Scientist: The target is the type IV pilus assembly protein PilZ from Peptostreptococcaceae, with this sequence: MTSNYPKIWQNVKLTKIKITGEMEEYASKIVGIEDDGMFLLETPLKKTQLVLLINGSIVNMVYMHENLGMYSVDLEVIEKIRDDNNIPLIRAKKVSDIRKIQRRNFFRLLTSMDIVIRKVDDVVVEKTKTVDISGGGIKLLSKQNFEVNDIVKLDFKLESKEFSFDAKVVKIDNTDIRDMKEISLQFIDILEKDRNEIIRFIFDKQREGIKKGMFSND

The starting minibinder is: MTDREEFEKHFSGLSEESIDAMFNQWEAMPPELKEKLEMPTAEEAIKLFKILVEKNGPPGPPSQ

Structure prediction before any mutation:
């Protein structure tokens, strides 16, 4: 049984789309979890005032799983109650499947780094260079013939730490060099700790370039 | 105002998808990483992200 459930005492985000189409976002905390998909949540505050969530309304709960990433689930507000310390709470029932939030859009770093690519079912190993890297994937140069949706294994280093991920081919572009293609790859099942290290590397490099621009001018 | 509302205010000319991507990327970082990257608050993250959007465009899909 895969445990992608949130934990008791976890901070979460609640969102609701108003009739006007406006989205409102609130901070909350899980203070109870029951077996029937029932959650007990702190009633959110907005500028020190309690947010009114009407019984029967639907709110979306977003939470982070420490290893698996961000998830969301729809909850129906069942009742408003108070705990033994007179703290206002909401009881809300899960009314959808838990869905992983896919973060498809990331800032990119244009950089040429050593990388190894291998098709999953092939003995051929290709050492090549990246074109860019993001928290969601890599674009690289390759002499191999790929098709969209091919699965590959990527191995590379960032500063001395080694990474190895499976990835899916999502786009193939020709280059000015004969027999050389740009292959765009999306990571599969990357752990959040590994994604965060890639993201750290990207932002460190980008911030380093900004600071140089601020001092170097021209 | 919530951190998300700050992002919406400062990036109002961008698509909801782009605002989601920037906010979710920052919010999901562990606090230690936010501090290491000098963006422990939404205000600091927005300052950096404005520069990156101007230089590189908003975040986009991995290959498109």
């Amino acid at each position: 049984m895969t445990s992608n459930y949130p934990k008791i005492w976890q901070n979460v985000k609640l969102t609701k789309i108003k009739i006007t189409g406006e989205m409102e976002e609130y901070a909350s905390k899980i203070v109870g979890i029951e077996d029937d998909g029932m959650f007990l949540l702190e009633t959110p505050l907005k500028k020190t005032q309690l947010v009114l969530l009407i019984n029967g309304s639907i709110v979306n709960m977003v939470y982070m799983h420490e290893n698996l990433g961000m998830y969301s689930v729809d909850l129906e507000v069942i009742e408003k109650i108070r705990d033994d310390n007179n703290i206002p709470l909401i009881r809300a029932k899960k009314v959808s499947d838990i869905r992983k939030i896919q973060r498809r859009n990331f800032f990119r770093l244009l950089t040429s780094m050593d990388i190894v690519i291998r098709k999953v079912d092939d003995v051929v190993v290709e050492k090549t260079k990246t074109v860019d890297i993001s928290g969601g994937g890599i674009k690289l140069l390759s002499k191999q013939n790929f098709e969209v949706n091919d699965i590959v294994k990527l191995d590379f280093k960032l500063e001395s730490k080694e990474f190895s991920f499976d990835a899916k081919v999502v786009k193939i572009d020709n280059t000015d060099i004969r027999d050389m293609k740009e292959i765009s790859l999306q990571f599969i099942d990357i752990l959040e700790k590994d994604r965060n290290e890639i993201i750290r590397f990207i932002f460190d490099k980008q911030r380093e370039g900004i600071k140089k621009g601020m001092f170097s001018n021209d | 105002m919530t951190d998300r509302e700050e992002f919406e205010k400062h990036f109002s000319g961008l698509s909801e998808e782009s605002i989601d991507a920037m906010f979710n990327q920052w919010e999901a970082m562990p606090p230690e990483l936010k501090e290491k990257l000098e963006m422990p608050t939404a205000e600091e993250a927005i300052k950096l992200f404005k520069i990156l959007v101007e230089k590189n465009g908003p975040p986009g899909p991995p290959s498109q």

Colleague: All structures and binding changes here come from a model's predictions, not from lab measurements.

Scientist: What does L52K+G57M do to the starting binder?

Colleague: It ranks far worse, and the model cannot place it reliably. Binder L52, in helix 4, rests against target F107, F203 and Q206, while loop residue G57 only grazes F107. A charge beside those aromatic rings is plausibly costly, though methionine may contribute.

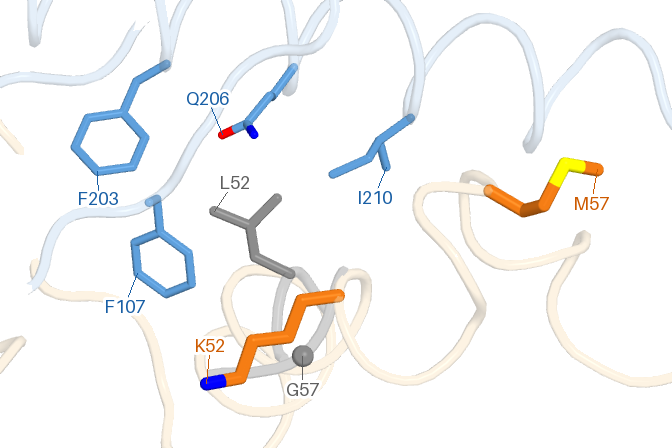
L52K+G57M on the starting pose near target F107, F203 and Q206, with old side chains gray, new ones orange and target residues blue. The close-ups each come from a single predicted structure, whose polar contacts are dashed; the text counts only contacts that most of the models share.

Scientist: Back on the starting design, our parent sequence, what about R4E+P59E?

Colleague: Computed binding drops sharply, leaving no dependable pose. Binder R4, in helix 1, has no steady target contact, but P59 lies against target N105, F106 and F107. Flexible, charged glutamate probably substitutes poorly for that rigid loop proline.

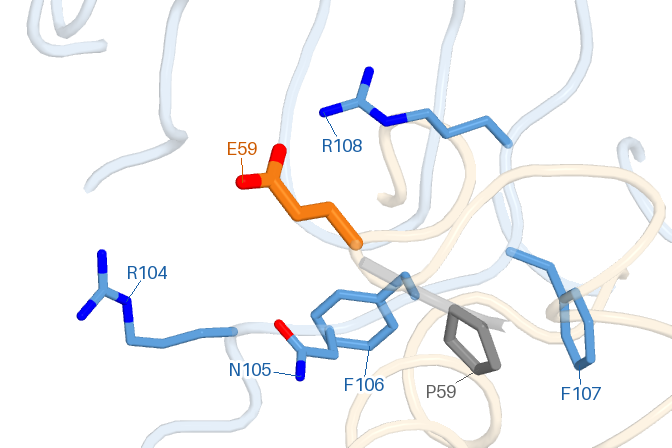
P59E on the parent's pose, beside target R104 through R108.

Scientist: And P59F+G60L?

Colleague: That ranks worse. Binder F59 keeps target N105 and F107 but loses F106. L60 touches target R108 and gives up glycine's backbone hydrogen bond to F106, while binder V53 leaves F107. The loop may need the shape that proline and glycine allow.

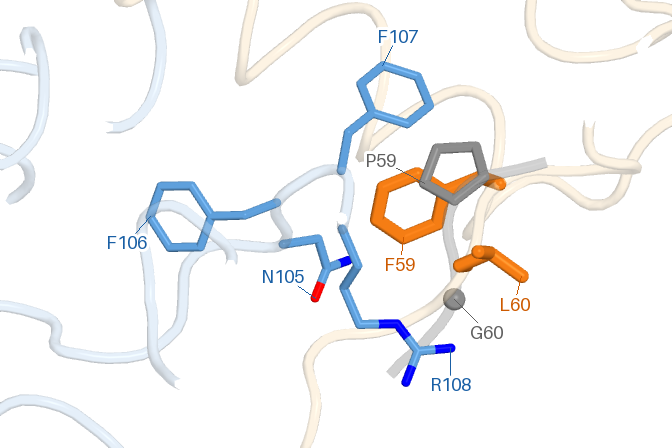
P59F+G60L by target N105 through R108, with the parent laid onto the new pose.

Scientist: How does F23Y+L52K fare?

Colleague: It is much less likely to bind, by the model, and its placement is uncertain. Binder F23, in helix 2, makes no lasting target contact. L52K recurs with a different partner, strengthening the suspicion that lysine is unwelcome beside target F107 and F203.

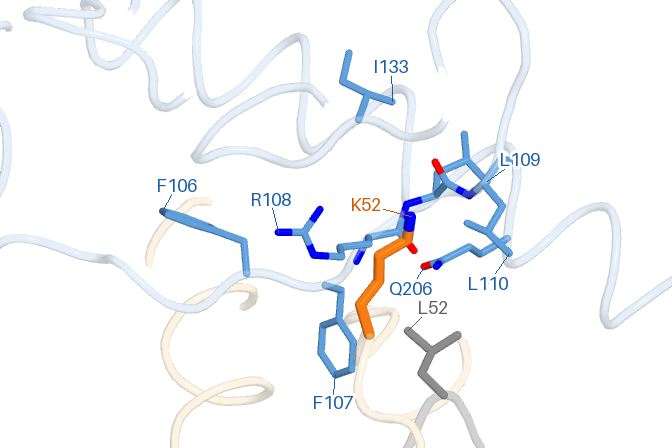
L52K on the parent's pose, near target F107, L109 and Q206.

Scientist: What happens with E38A+L48M?

Colleague: The ranking is about the same, so the parent sequence stays. Binder loop residue 38 loses glancing contacts with target R207 and K211. In helix 4, M48 settles against R207, which leucine only brushes, but binder P61 loses its backbone hydrogen bond to target R108. These changes may cancel.

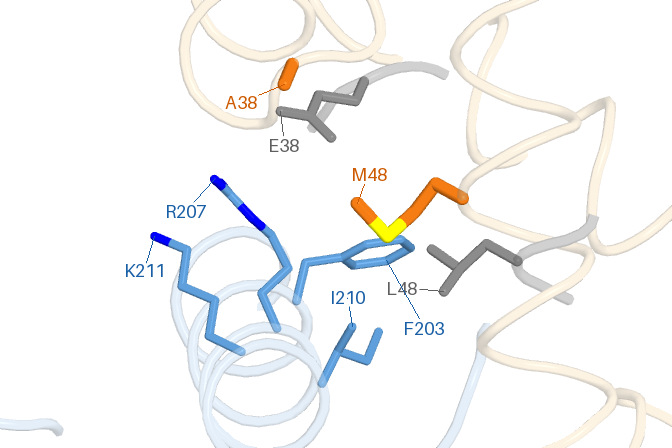
E38A+L48M with target F203, R207, I210 and K211.

Scientist: What about E27R+M29R?

Colleague: We expect a far weaker binder, with no trustworthy pose. Binder E27, in helix 2, has no steady partner here, whereas loop residue M29 sits against target F203. Trading that greasy contact for a charge could hurt, as could adding arginine near target K13.

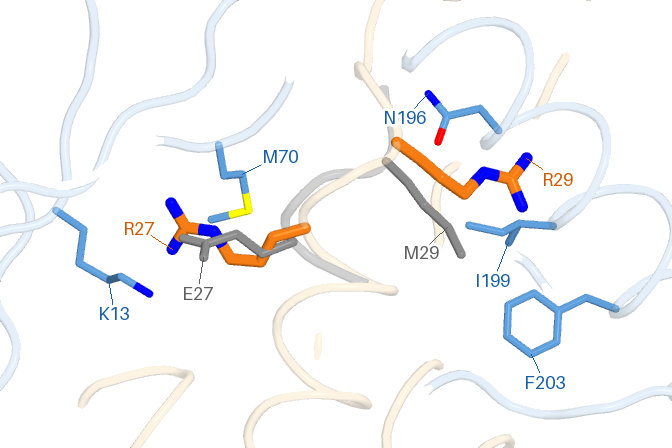
E27R+M29R on the parent's pose, near target K13, I199 and F203.

Scientist: And E38G+L52Q?

Colleague: Computed binding holds level, and neither mutation is kept. Binder G38 still skims target R207. Q52 preserves leucine's contacts with target F107, F203 and Q206 and adds a hydrogen bond to Q206. The position apparently accepts a polar side chain if it is uncharged.

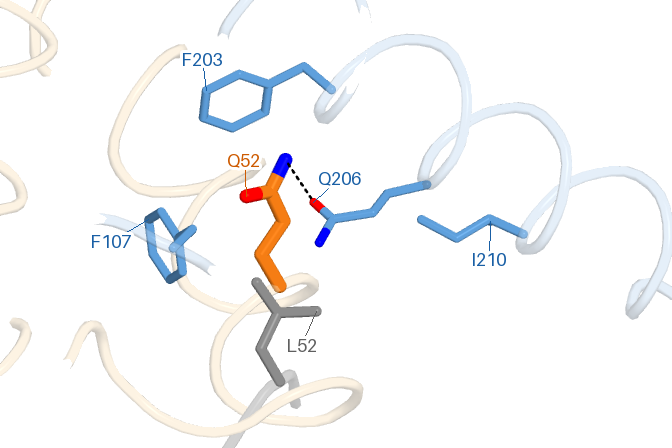
L52Q among target F107, F203, Q206 and I210.

Scientist: Where does L37Y+P61K rank?

Colleague: It ranks worse than the parent sequence. In binder helix 3, Y37 keeps target F203 and hydrogen bonds to D204, but loses leucine's packing on R200. K61 retains the backbone bond to target R108 while bringing positive charge near R103. Either the lost packing or the repulsion could be responsible.

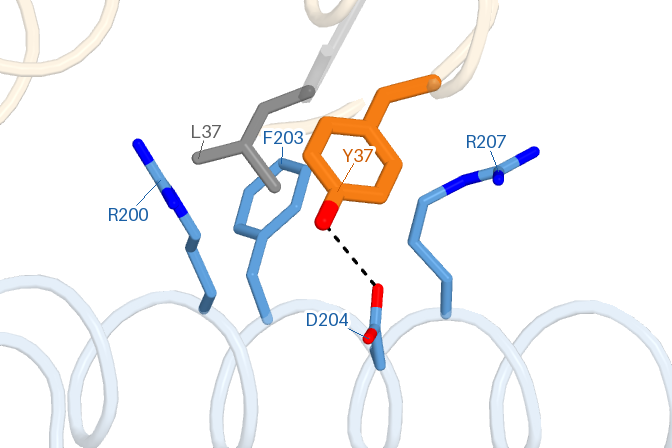
L37Y with target R200, F203, D204 and R207.

Scientist: What does E17D+F49N give?

Colleague: A steep fall in computed binding, and no reliable complex. Binder E17, in helix 2, hardly reaches target N105, but F49 in helix 4 meets both F107 and F203. Small, polar asparagine probably cannot fill that space in the aromatic cluster.

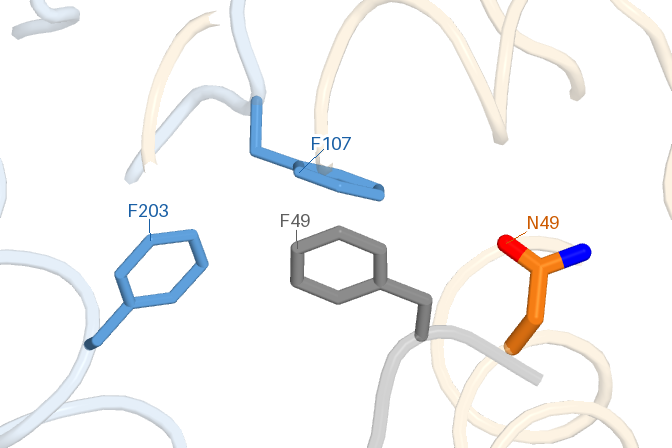
F49N on the parent's pose, with target F107 and F203.

Scientist: How about K36S+S63E?

Colleague: It ranks better and becomes the parent sequence. Binder K36, in helix 3, sits close to the like charge of target R200; serine hydrogen bonds to it instead. In the tail, E63 adds packing on target V170 and a backbone hydrogen bond to K171. Binder N24 also gains a hydrogen bond to target K13. Both mutations seem suited to a positively charged surface.

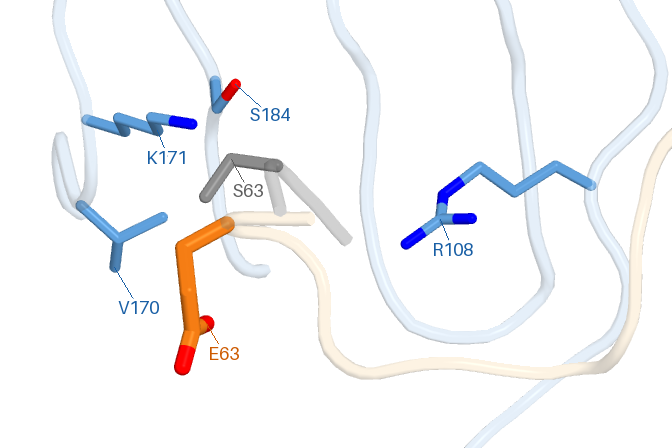
S63E near target R108, V170, K171 and S184.

Scientist: From there, E38P+E63N?

Colleague: Computed binding goes down. Binder P38 grazes target R207 as glutamate does, but N63 loses V170 and the backbone bond to K171. A salt bridge from binder E27 to target K13 also disappears. Losing negative charge may matter, or proline may constrain its loop.

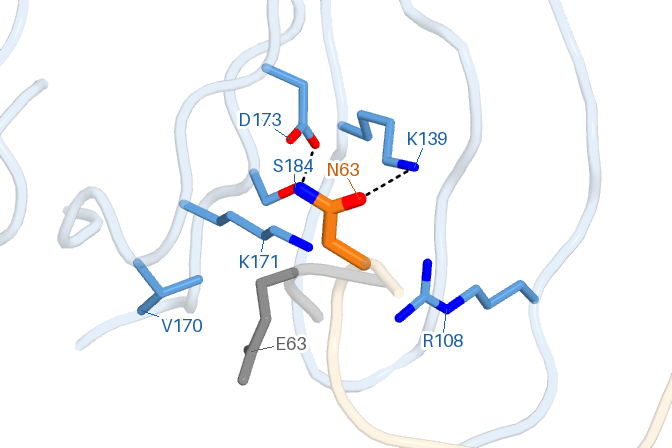
E63N near target V170, K171 and D173.

Scientist: And P30L+P62A?

Colleague: By the model, binding becomes far less likely, with no settled pose. Binder P30 just brushes target N196, and P62 rests on Q186. Such modest contacts don't explain the drop, although both prolines may help shape their loops.

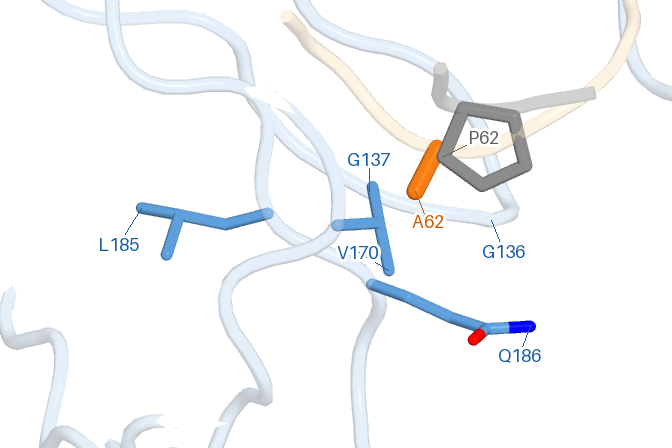
P62A on the parent's pose, near target G136, G137 and Q186.

Scientist: What comes of I51Y+L52S?

Colleague: It is expected to be a stronger binder, so both mutations carry forward. In helix 4, binder Y51 extends beyond isoleucine's contact with target I210 to Q206 and G209, hydrogen bonding to the G209 backbone. S52 gives up F203 but keeps F107 and hydrogen bonds to Q206. Binder L48 and N56 gain contacts too, suggesting the helix seats more closely.

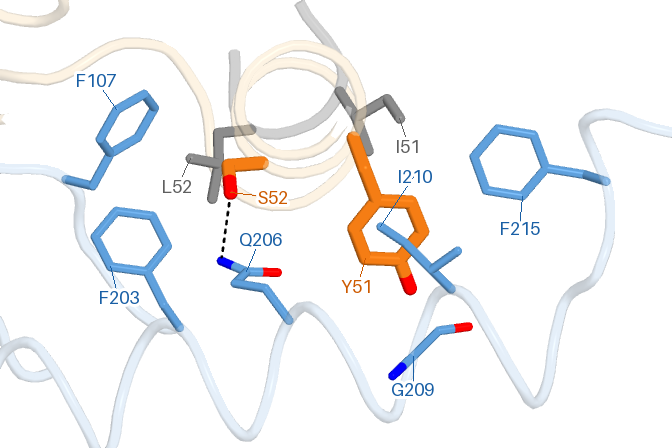
I51Y+L52S with target F107, F203, Q206, G209 and I210.

Scientist: What about L48M+F49L?

Colleague: It ranks far worse. Binder M48 adds target I210, and L49 still touches F107 and F203, though the N24 hydrogen bond to target K13 and an R4 salt bridge to target E25 vanish. Since L48M is tolerated alongside E38A, losing the ring at 49 is the likelier cause.

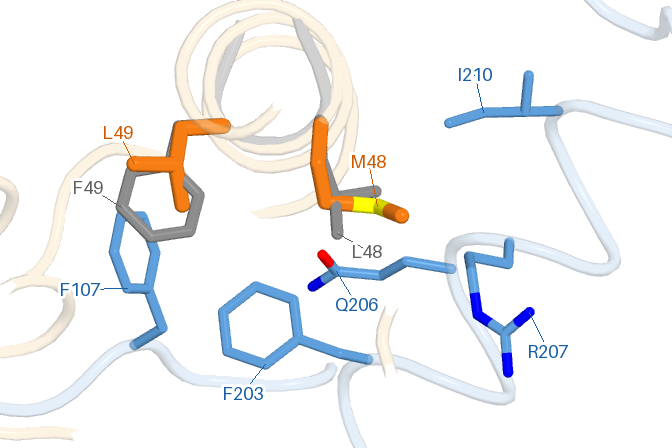
L48M+F49L beside target F107, F203, Q206 and R207.

Scientist: And L33Y+L37Y?

Colleague: Computed binding falls a long way, and the pose is unresolved. In binder helix 3, L33 lies on target N196 and R200, and L37 on R200 and F203. Tyrosines may be too bulky here, consistent with the earlier L37Y variant.

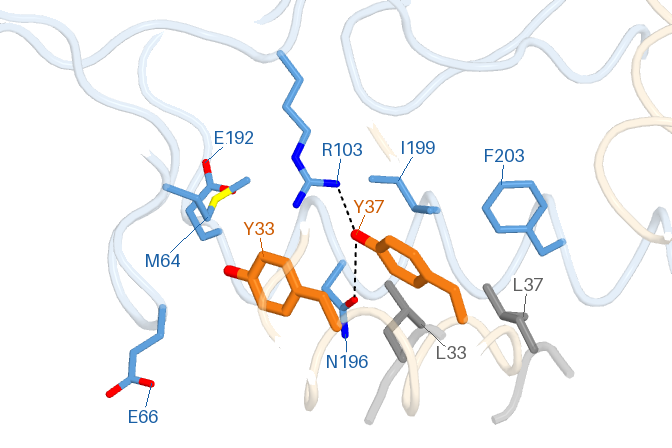
L33Y+L37Y with target N196, I199 and F203.

Scientist: How does N24Y+P61F do?

Colleague: The prediction is a much weaker binder. In helix 2, binder Y24 trades the hydrogen bond to target K13 for packing on M70. F61 only skims target N105, losing proline's packing on R103 and backbone bond to R108, and binder G60 loses its bond to target F106. Both rings appear to displace useful polar contacts.

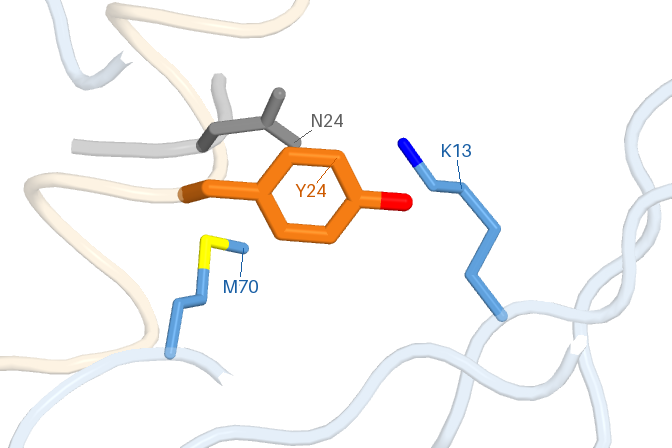
N24Y with target K13 and M70.

Scientist: What about Y51I+E63D?

Colleague: The ranking hardly moves, and the parent sequence stands. Binder I51 touches only target I210. D63 keeps V170 and K171 but loses glutamate's salt bridge to target R103 and backbone bond to K171. Those lost contacts seem dispensable, hinting that S52 matters in the earlier gain.

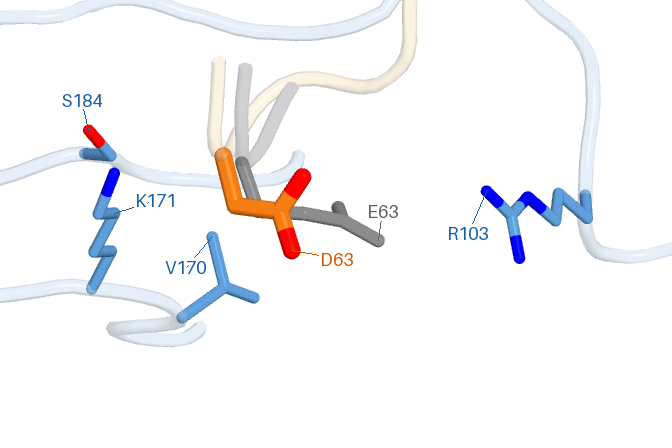
E63D near target R103, V170 and K171.

Scientist: And A21D+P62M?

Colleague: Computed binding goes up, and both mutations are kept. In helix 2, binder D21 adds a hydrogen bond to alanine's packing on target N105. In the tail, M62 lies against target G137, whereas proline contacts Q186. The salt bridge from binder E27 to target K13 returns, while Y51 loses its bond to G209. Either mutation could drive the gain.

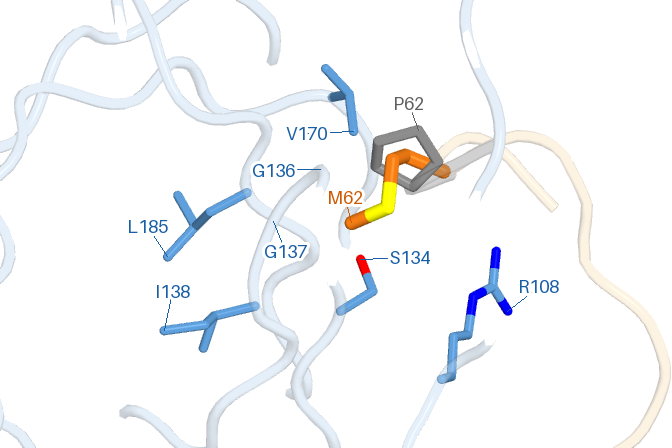
P62M near target G136, G137, I138 and V170.

Scientist: Which design is best overall?

Colleague: This one, carrying A21D+K36S+I51Y+L52S+P62M+S63E. It ranks far better than the start, with a confidently predicted interface: MTDREEFEKHFSGLSEESIDDMFNQWEAMPPELKESLEMPTAEEAIKLFKYSVEKNGPPGPMEQ

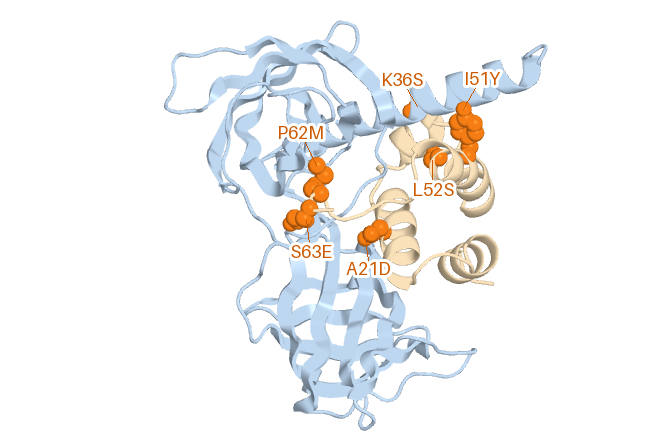
The final complex, with the target pale blue, the binder pale orange and mutated side chains as orange spheres.

Scientist: So what does this target want from a binder?

Colleague: The predictions favor a hydrophobic core over target F107 and F203, with aromatic F49 supported by M22, M29, L37, M39, L48 and V53, and leucine rather than tyrosine at binder positions 33 and 37. They also favor keeping binder P59, G60 and P61, which follow the target's N105 to R108 loop.

Around that core, they favor hydrogen bonding side chains: binder D21 to target N105, N24 to K13, S36 to R200 and S52 to Q206. Binder position 63 takes either acid, 51 tyrosine or isoleucine, and 62 accommodates methionine. Avoid positive charge at binder positions 29, 36, 52 and 61, a smaller side chain at 49, and bulky replacements from 59 to 61. Because the mutations come in pairs, each single-position preference remains an inference.